# Side-chain changes in a minibinder against a PTS EIIA domain protein

The target was a PTS EIIA type-4 domain-containing protein from Bacilli.

Target sequence: MIGMQIISHGELSQGIVHSLQMIIGETQQMAFDTLAENEEVDSFLQKILDQSRKLDRGHGVLVFVDMFGATPYNCAYYNSQFFDPNHYQIVAGFNLPLVIEAIMQREQMSLSQLVAHLRQAAIDTIVFQDKYE

Starting binder sequence: MTPEERALAYFRRFVIAVRASMRDPGEIPALRDLLREIDAFNAANPGAPLPETPLAAARNAFGIP

Here is the predicted structure of the unmutated complex.
């Protein structure tokens, strides 16, 4: 199945994984990585690359990063050069329902199909309440 | 140094400069100057350039042309 990697400044990615395990139970072939305050760029690049490689078991890895254009994104993007494009895709920005949707669908789709699906599903992951009565 | 090693050295500086600029707008001029250096490097080293998407994202985020 498609591996899943969730990368953030600080403990956001860890918190997402903990919350998702409370909702859907134990999950396979998924990991979080955190950027520490004073972590060196080379150390972080290598740490997340090694994790991406472990998570790709033949069907690729989907890499969620917390913020477009920030360190997790830039480093994940840099590491993309070490993978076939069919084996490595980045989604910048995530929330709990988006990550759950990815987990629920990843066994039914290729990596490219999963990313296309998430693009369509993302708008519905945040619901604004129209009425309170 | 190989072009690939020089590219990685530029990439480290870029990551640091973006973090600094997010924390302190006074660091933005240094990021702008670094992006000029990287543009010159990419032009001179088409076989081992830094990827453009992160560079464009930084320009957009900080109002750097």
């Amino acid at each position: 199945m498609i591996g899943m990697q969730i990368i953030s400044h600080g403990e956001l990615s860890q918190g997402i994984v903990h919350s998702l395990q409370m909702i859907i139970g134990e999950t396979q072939q998924m990991a979080f990585d955190t950027l520490a305050e004073n972590e060196e760029v080379d150390s972080f690049l290598q740490k997340i690359l090694d994790q991406s490689r472990k998570l790709d078991r033949g069907h690729g890895v989907l890499v969620f990063v917390d913020m477009f254009g920030a360190t997790p994104y830039n480093c994940a993007y840099y590491n993309s050069q070490f993978f076939d494009p069919n084996h490595y895709q980045i989604v910048a920005g995530f929330n709990l329902p988006l990550v759950i949707e990815a987990i629920m669908q990843r066994e039914q789709m290729s990596l490219s199909q999963l990313v296309a699906h998430l693009r369509q599903a993302a708008i519905d992951t945040i619901v604004f309440q129209d009425k309170y009565e | 140094m190989t072009p690939e090693e020089r590219a990685l050295a530029y990439f480290r500086r870029f990551v640091i400069a973006v973090r600094a600029s997010m924390r302190d707008p006074g660091e933005i001029p240094a990021l702008r100057d670094l992006l000029r250096e990287i543009d010159a490097f990419n032009a001179a080293n088409p076989g081992a350039p830094l990827p453009e998407t992160p560079l464009a994202a930084a320009r957009n985020a900080f109002g750097i042309p």

All structures and binding outcomes here were computed predictions, with no experiments behind them.

## Round 1: V15N

Val15, on the binder's first helix, rested against the target's Val41 and Thr71. With V15N in place, the target was predicted to be engaged less well than by the parent sequence, meaning the best design so far, so valine stayed.

Asn15 hydrogen-bonded to target Thr71 and Asn74 but lost Val41. Elsewhere, binder Arg19 gained a hydrogen bond to the target's Glu39 backbone, and binder Met22 reached target Met67. These gains probably did not repay the cost of stripping water from an amide and giving up nonpolar packing.

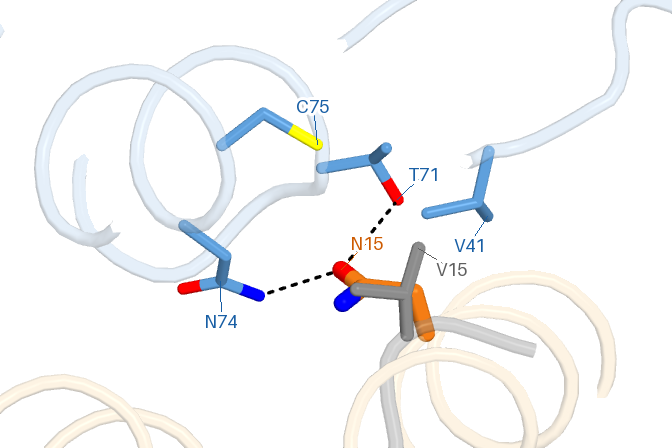
V15N, with the old side chain in gray, the new one in orange, and target Val41, Thr71, Asn74 and Cys75 in blue. Throughout, dashed lines are the polar contacts of just the one model drawn; the text goes by what most predictions agree on, which may be fewer bonds.

## Round 2: R12Y

Arg12, also on the binder's first helix, lay against target Val41 and Asp42 and formed a salt bridge with the latter. With R12Y, the binder was expected to bind far less avidly, and the mutation was dropped.

No reliable bound arrangement emerged. A rigid, neutral ring presumably could not replace a flexible side chain carrying a complementary charge.

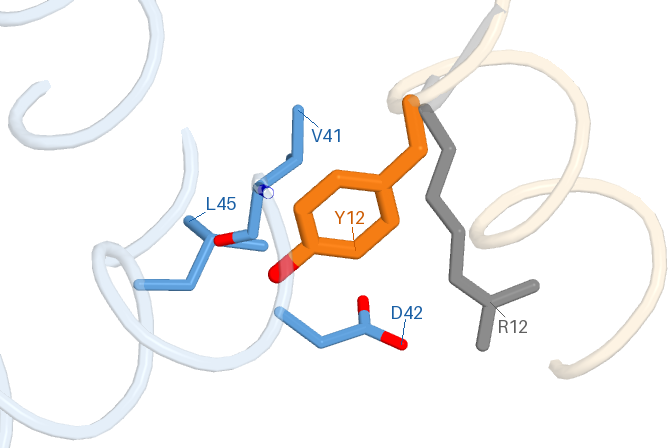
R12Y laid onto the parent's pose, beside target Val41, Asp42 and Leu45.

## Round 3: M22L

Farther along that helix, binder Met22 contacted target Ala70. Predicted binding after M22L remained comparable, and the parent sequence was kept.

Leu22 only grazed target Met67 and Ala70, which suggested that close packing here contributed little.

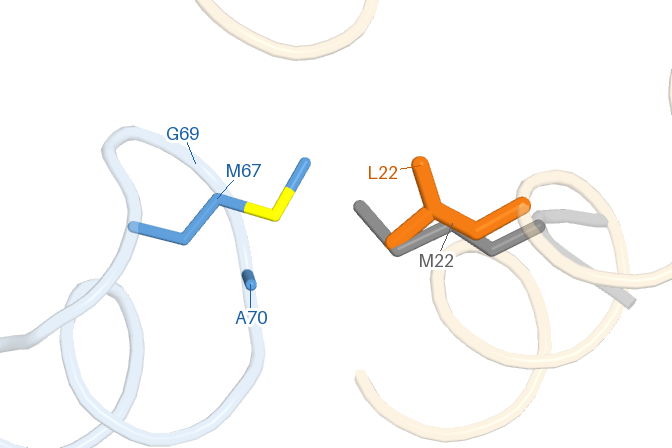
M22L near target Met67, Gly69 and Ala70.

## Round 4: T53L

Thr53, on the binder's third helix, leaned on target Tyr77 and hydrogen-bonded to it. Checked in silico, T53L looked like a downgrade and was set aside.

The variant could not be placed on the target with confidence. The site may have disfavored a bulky, wholly nonpolar side chain.

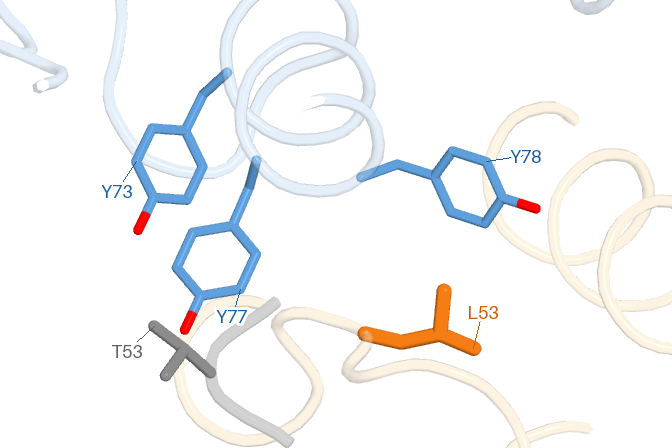
T53L overlaid on the parent's pose, with target Tyr73, Tyr77 and Tyr78.

## Round 5: V15L

V15L enlarged the binder valine that touched target Val41 and Thr71, while keeping it nonpolar. The mutation was predicted to be strongly destabilizing for binding, and Val15 remained.

The modelled complex was uncertain. Leucine reaches farther than valine and probably crowded a space suited to a small hydrophobic group.

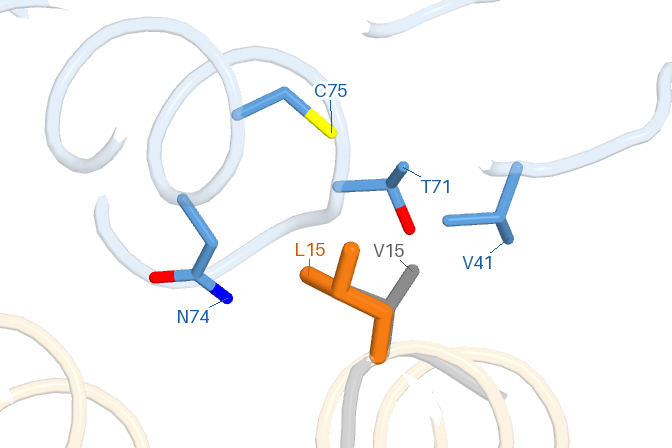
V15L among target Val41, Thr71, Asn74 and Cys75.

## Round 6: T53R

T53R put a long, charged side chain in place of the binder threonine that hydrogen-bonded to target Tyr77. In the prediction, the target was engaged about as well as by the parent sequence, which was retained.

Arg53 lay against Tyr77 without the hydrogen bond, so that bond appeared dispensable. Unlike leucine, arginine may have supplied packing while keeping a polar group toward water.

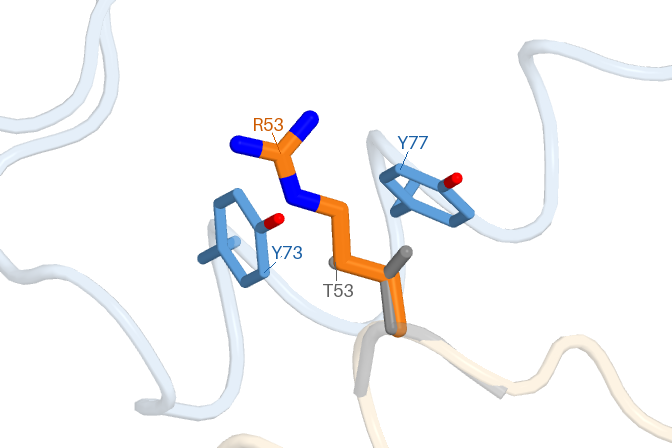
T53R beside target Tyr73 and Tyr77.

## Round 7: P54L

Pro54, in the binder's third helix, also sat against target Tyr77. With P54L, the binder was expected to hold the target less avidly, so proline stayed.

No dependable pose was found. Proline restricts the backbone and fits well against aromatic rings, and leucine may have sacrificed either benefit.

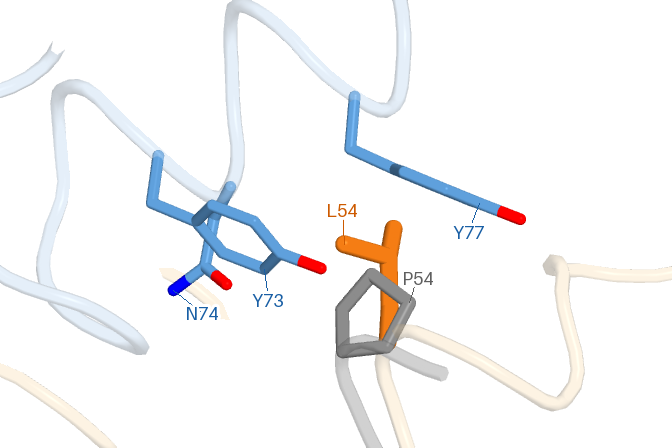
P54L with target Tyr73, Asn74 and Tyr77.

## Round 8: R12N

R12N exchanged the binder arginine that paired with target Asp42 and touched Val41 for a short, neutral amide. Predicted binding deteriorated sharply, and Arg12 was kept.

The binder's placement was unresolved. Polarity alone was apparently no substitute for arginine's reach and positive charge.

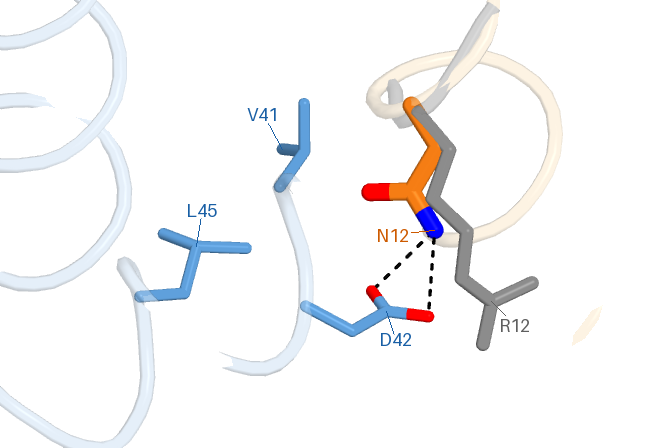
R12N near target Val41, Asp42 and Leu45.

## Round 9: A7K

Ala7, on the binder's first helix, had no lasting contact with the target. In silico, A7K looked like a major upgrade, and it entered the parent sequence.

Lys7 lay along target Tyr78 and hydrogen-bonded to target Gln81. It probably extended the interface by using both parts of its side chain, the hydrocarbon stem for the ring and the amino tip for the amide.

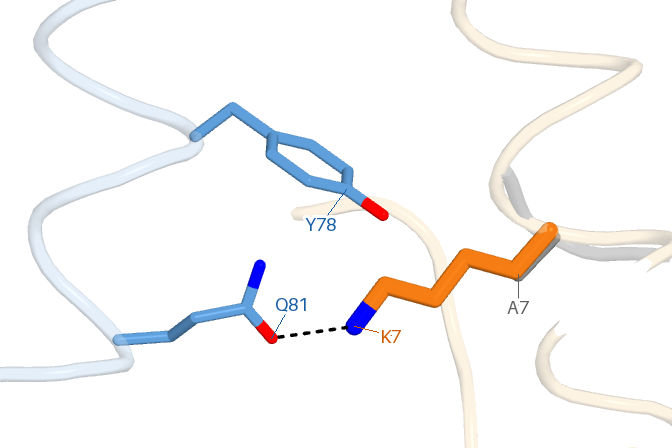
A7K beside target Tyr78 and Gln81.

## Round 10: L8I

Binder Leu8 packed against target Tyr78, and L8I moved its branch point closer to the backbone. The computed verdict was that this destabilized binding, so leucine was retained.

Ile8 still touched Tyr78, and the contacts did not explain the loss. Isoleucine's different shape or weaker preference for helices might have contributed.

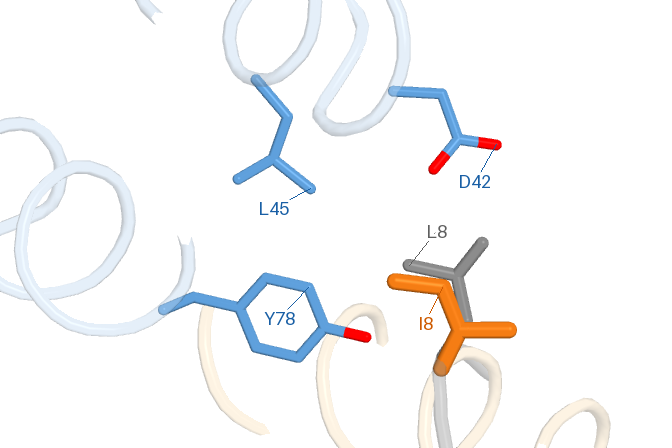
L8I with target Asp42, Leu45 and Tyr78.

## Round 11: F11Y

Phe11, on the binder's first helix, nestled among target Leu45, Asn74, Cys75 and Tyr78. With F11Y in place, modelled engagement was far poorer than for the parent sequence, and the mutation was rejected.

No trustworthy complex resulted. Tyrosine adds only a hydroxyl, so the pocket probably lacked either room or a hydrogen-bonding partner for it.

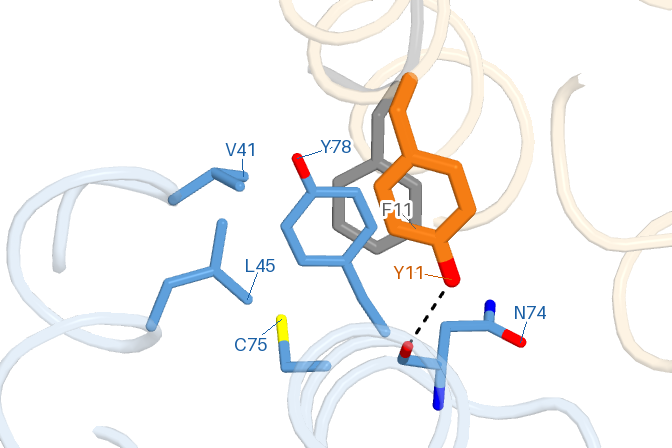
F11Y among target Val41, Leu45, Asn74, Cys75 and Tyr78.

## Round 12: K7Y

Binder Lys7 contacted target Tyr78 and Gln81. With K7Y, the binder was predicted to bind much less avidly, and lysine stayed.

Tyr7 still met Tyr78 but made no hydrogen bond to Gln81, and binder Arg12 lost its packing against target Val41. Contact with the target's ring was apparently insufficient without lysine's flexible, charged end.

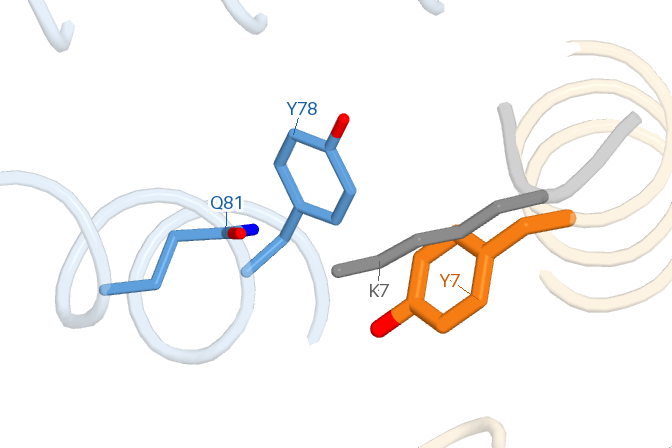
K7Y next to target Tyr78 and Gln81.

## Round 13: V18Y

Val18, on the binder's first helix, only brushed target Gly69 and Asn74. Computed binding after V18Y deteriorated greatly, leaving the parent sequence unchanged.

The variant had no well-defined position on the target. Light contact need not mean spare room, and the large ring may have collided with the target loop around Gly69.

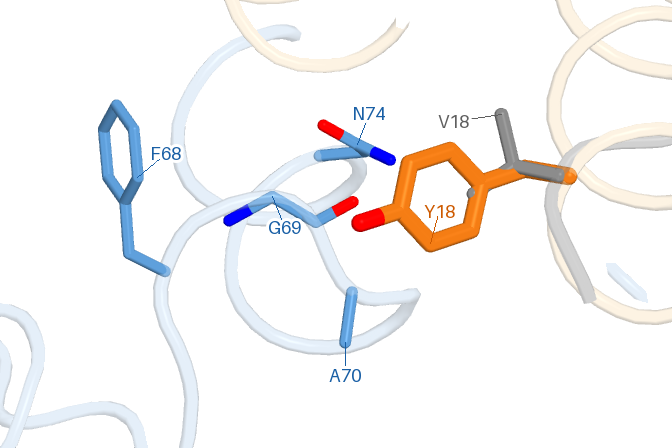
V18Y near target Phe68, Gly69, Ala70 and Asn74.

## Round 14: K7I

K7I placed a branched hydrocarbon where the binder's lysine had reached target Tyr78 and Gln81. Checked computationally, it looked like a severe downgrade and was discarded.

Ile7 scarcely reached Tyr78 and offered Gln81 no hydrogen bond. Together with alanine and tyrosine, it suggested that this position needed both length and a flexible polar tip.

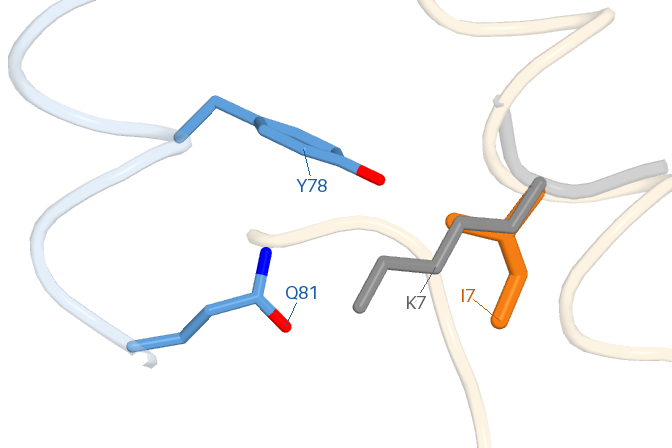
K7I with target Tyr78 and Gln81.

## Round 15: P51D

Pro51, in a binder loop, rested on target Tyr77. P51D was predicted to destabilize binding and was not carried forward.

Asp51 kept the Tyr77 contact, but binder Lys7 and Arg12 lost their packing against target Tyr78 and Val41, respectively. These distant losses hinted that proline's rigidity helped seat the whole binder.

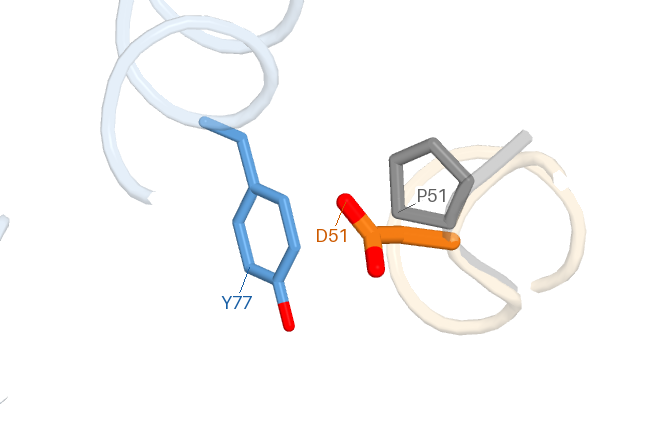
P51D beside target Tyr77.

## Round 16: R12F

R12F substituted a nonpolar ring for the binder arginine that touched target Val41 and paired with Asp42. The target was predicted to be engaged far less well than by the parent sequence, so arginine remained.

No convincing binding mode appeared. Tyrosine, asparagine and phenylalanine all removed the positive charge, making the lost salt bridge the likeliest shared cause.

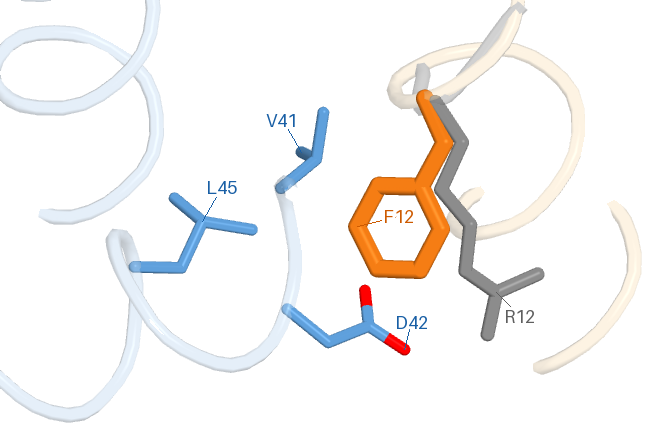
R12F superimposed on the parent's pose, with target Val41, Asp42 and Leu45.

## Round 17: A61R

Ala61, on the binder's third helix, made no consistent target contact. With A61R, the binder was expected to bind more avidly, and the mutation joined A7K in the parent sequence.

Arg61 hydrogen-bonded to the backbone of target Phe68. Its length probably brought a donor to a loop carbonyl that alanine had left unused.

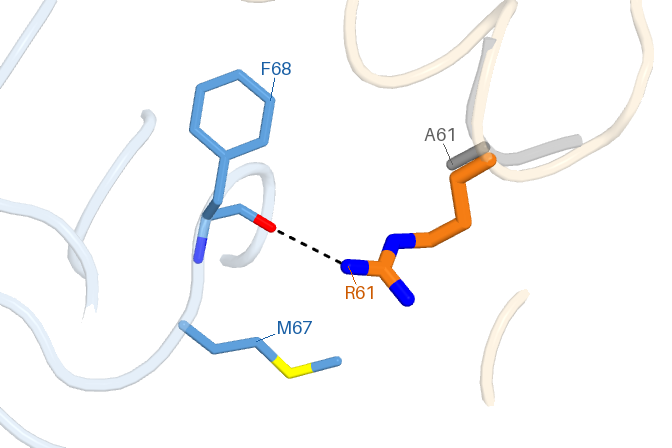
A61R near target Met67 and Phe68.

## Round 18: L8S

L8S shrank the binder leucine lying against target Tyr78 to a small polar residue. Modelled binding deteriorated, and Leu8 was kept.

Ser8 traded that packing for a hydrogen bond to Tyr78. Since isoleucine had also fallen short, leucine's particular shape or its support of the helix seemed to matter.

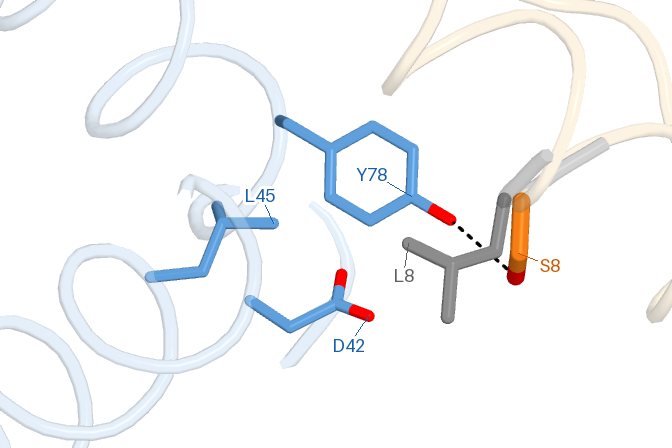
L8S alongside target Asp42, Leu45 and Tyr78.

## Round 19: R19E

Arg19, on the binder's first helix, hydrogen-bonded to the backbone of target Glu37, and R19E reversed its charge. In silico this looked like an upgrade, and it was adopted.

Glu19 packed against target His9 and Thr71 and hydrogen-bonded to both, as well as to the Thr71 backbone. Binder Arg23 lost its salt bridge to target Glu37. The carboxylate's fit to this cluster of donors apparently outweighed the contacts given up.

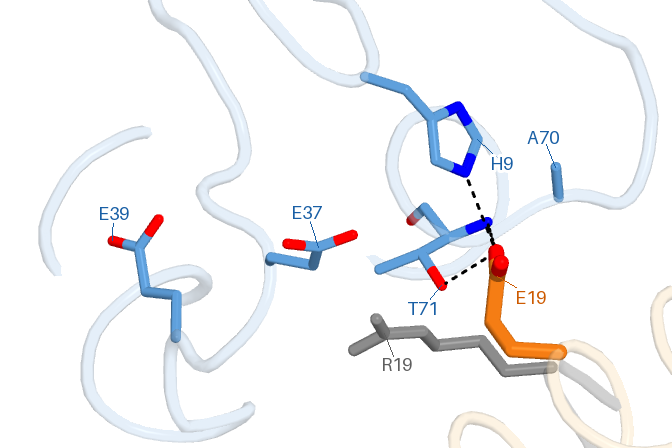
R19E among target His9, Glu37, Glu39, Ala70 and Thr71.

## The resulting design

The best design carried A7K, R19E and A61R. Its interface was modelled with confidence, and its predicted binding ranked far above that of the start.

Final binder sequence: MTPEERKLAYFRRFVIAVEASMRDPGEIPALRDLLREIDAFNAANPGAPLPETPLAAARNRFGIP

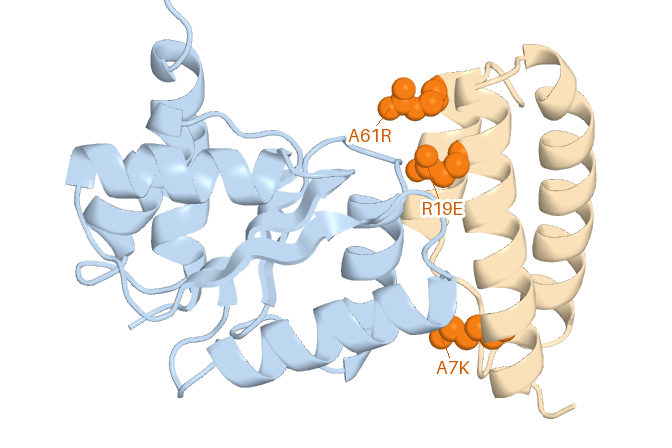
The whole final complex, with the target in pale blue, the binder in pale orange, and the side chains changed by A7K, R19E and A61R as orange spheres.

## What this target wanted from a binder

The predictions favored a closely fitted nonpolar core on the binder's first helix: Phe11 in the pocket lined by target Val41, Leu45, Asn74, Cys75 and Tyr78, a small Val15 against target Val41 and Thr71, and Leu8 on target Tyr78.

Around that core, they favored charged side chains able to reach specific partners. Binder Arg12 paired with target Asp42, Lys7 reached target Tyr78 and Gln81, Glu19 met target His9 and Thr71, and Arg61 bonded to the target's Phe68 backbone. Prolines were preferred at binder positions 51 and 54, against target Tyr77, while position 53 accepted threonine or arginine and position 22 methionine or leucine.

The binder changes to avoid, by these predictions, were extra bulk at positions 11, 15 and 18, a neutral residue at 7 or 12, isoleucine at 8, leucine at 53, and trading nonpolar packing for hydrogen bonds at 8 or 15.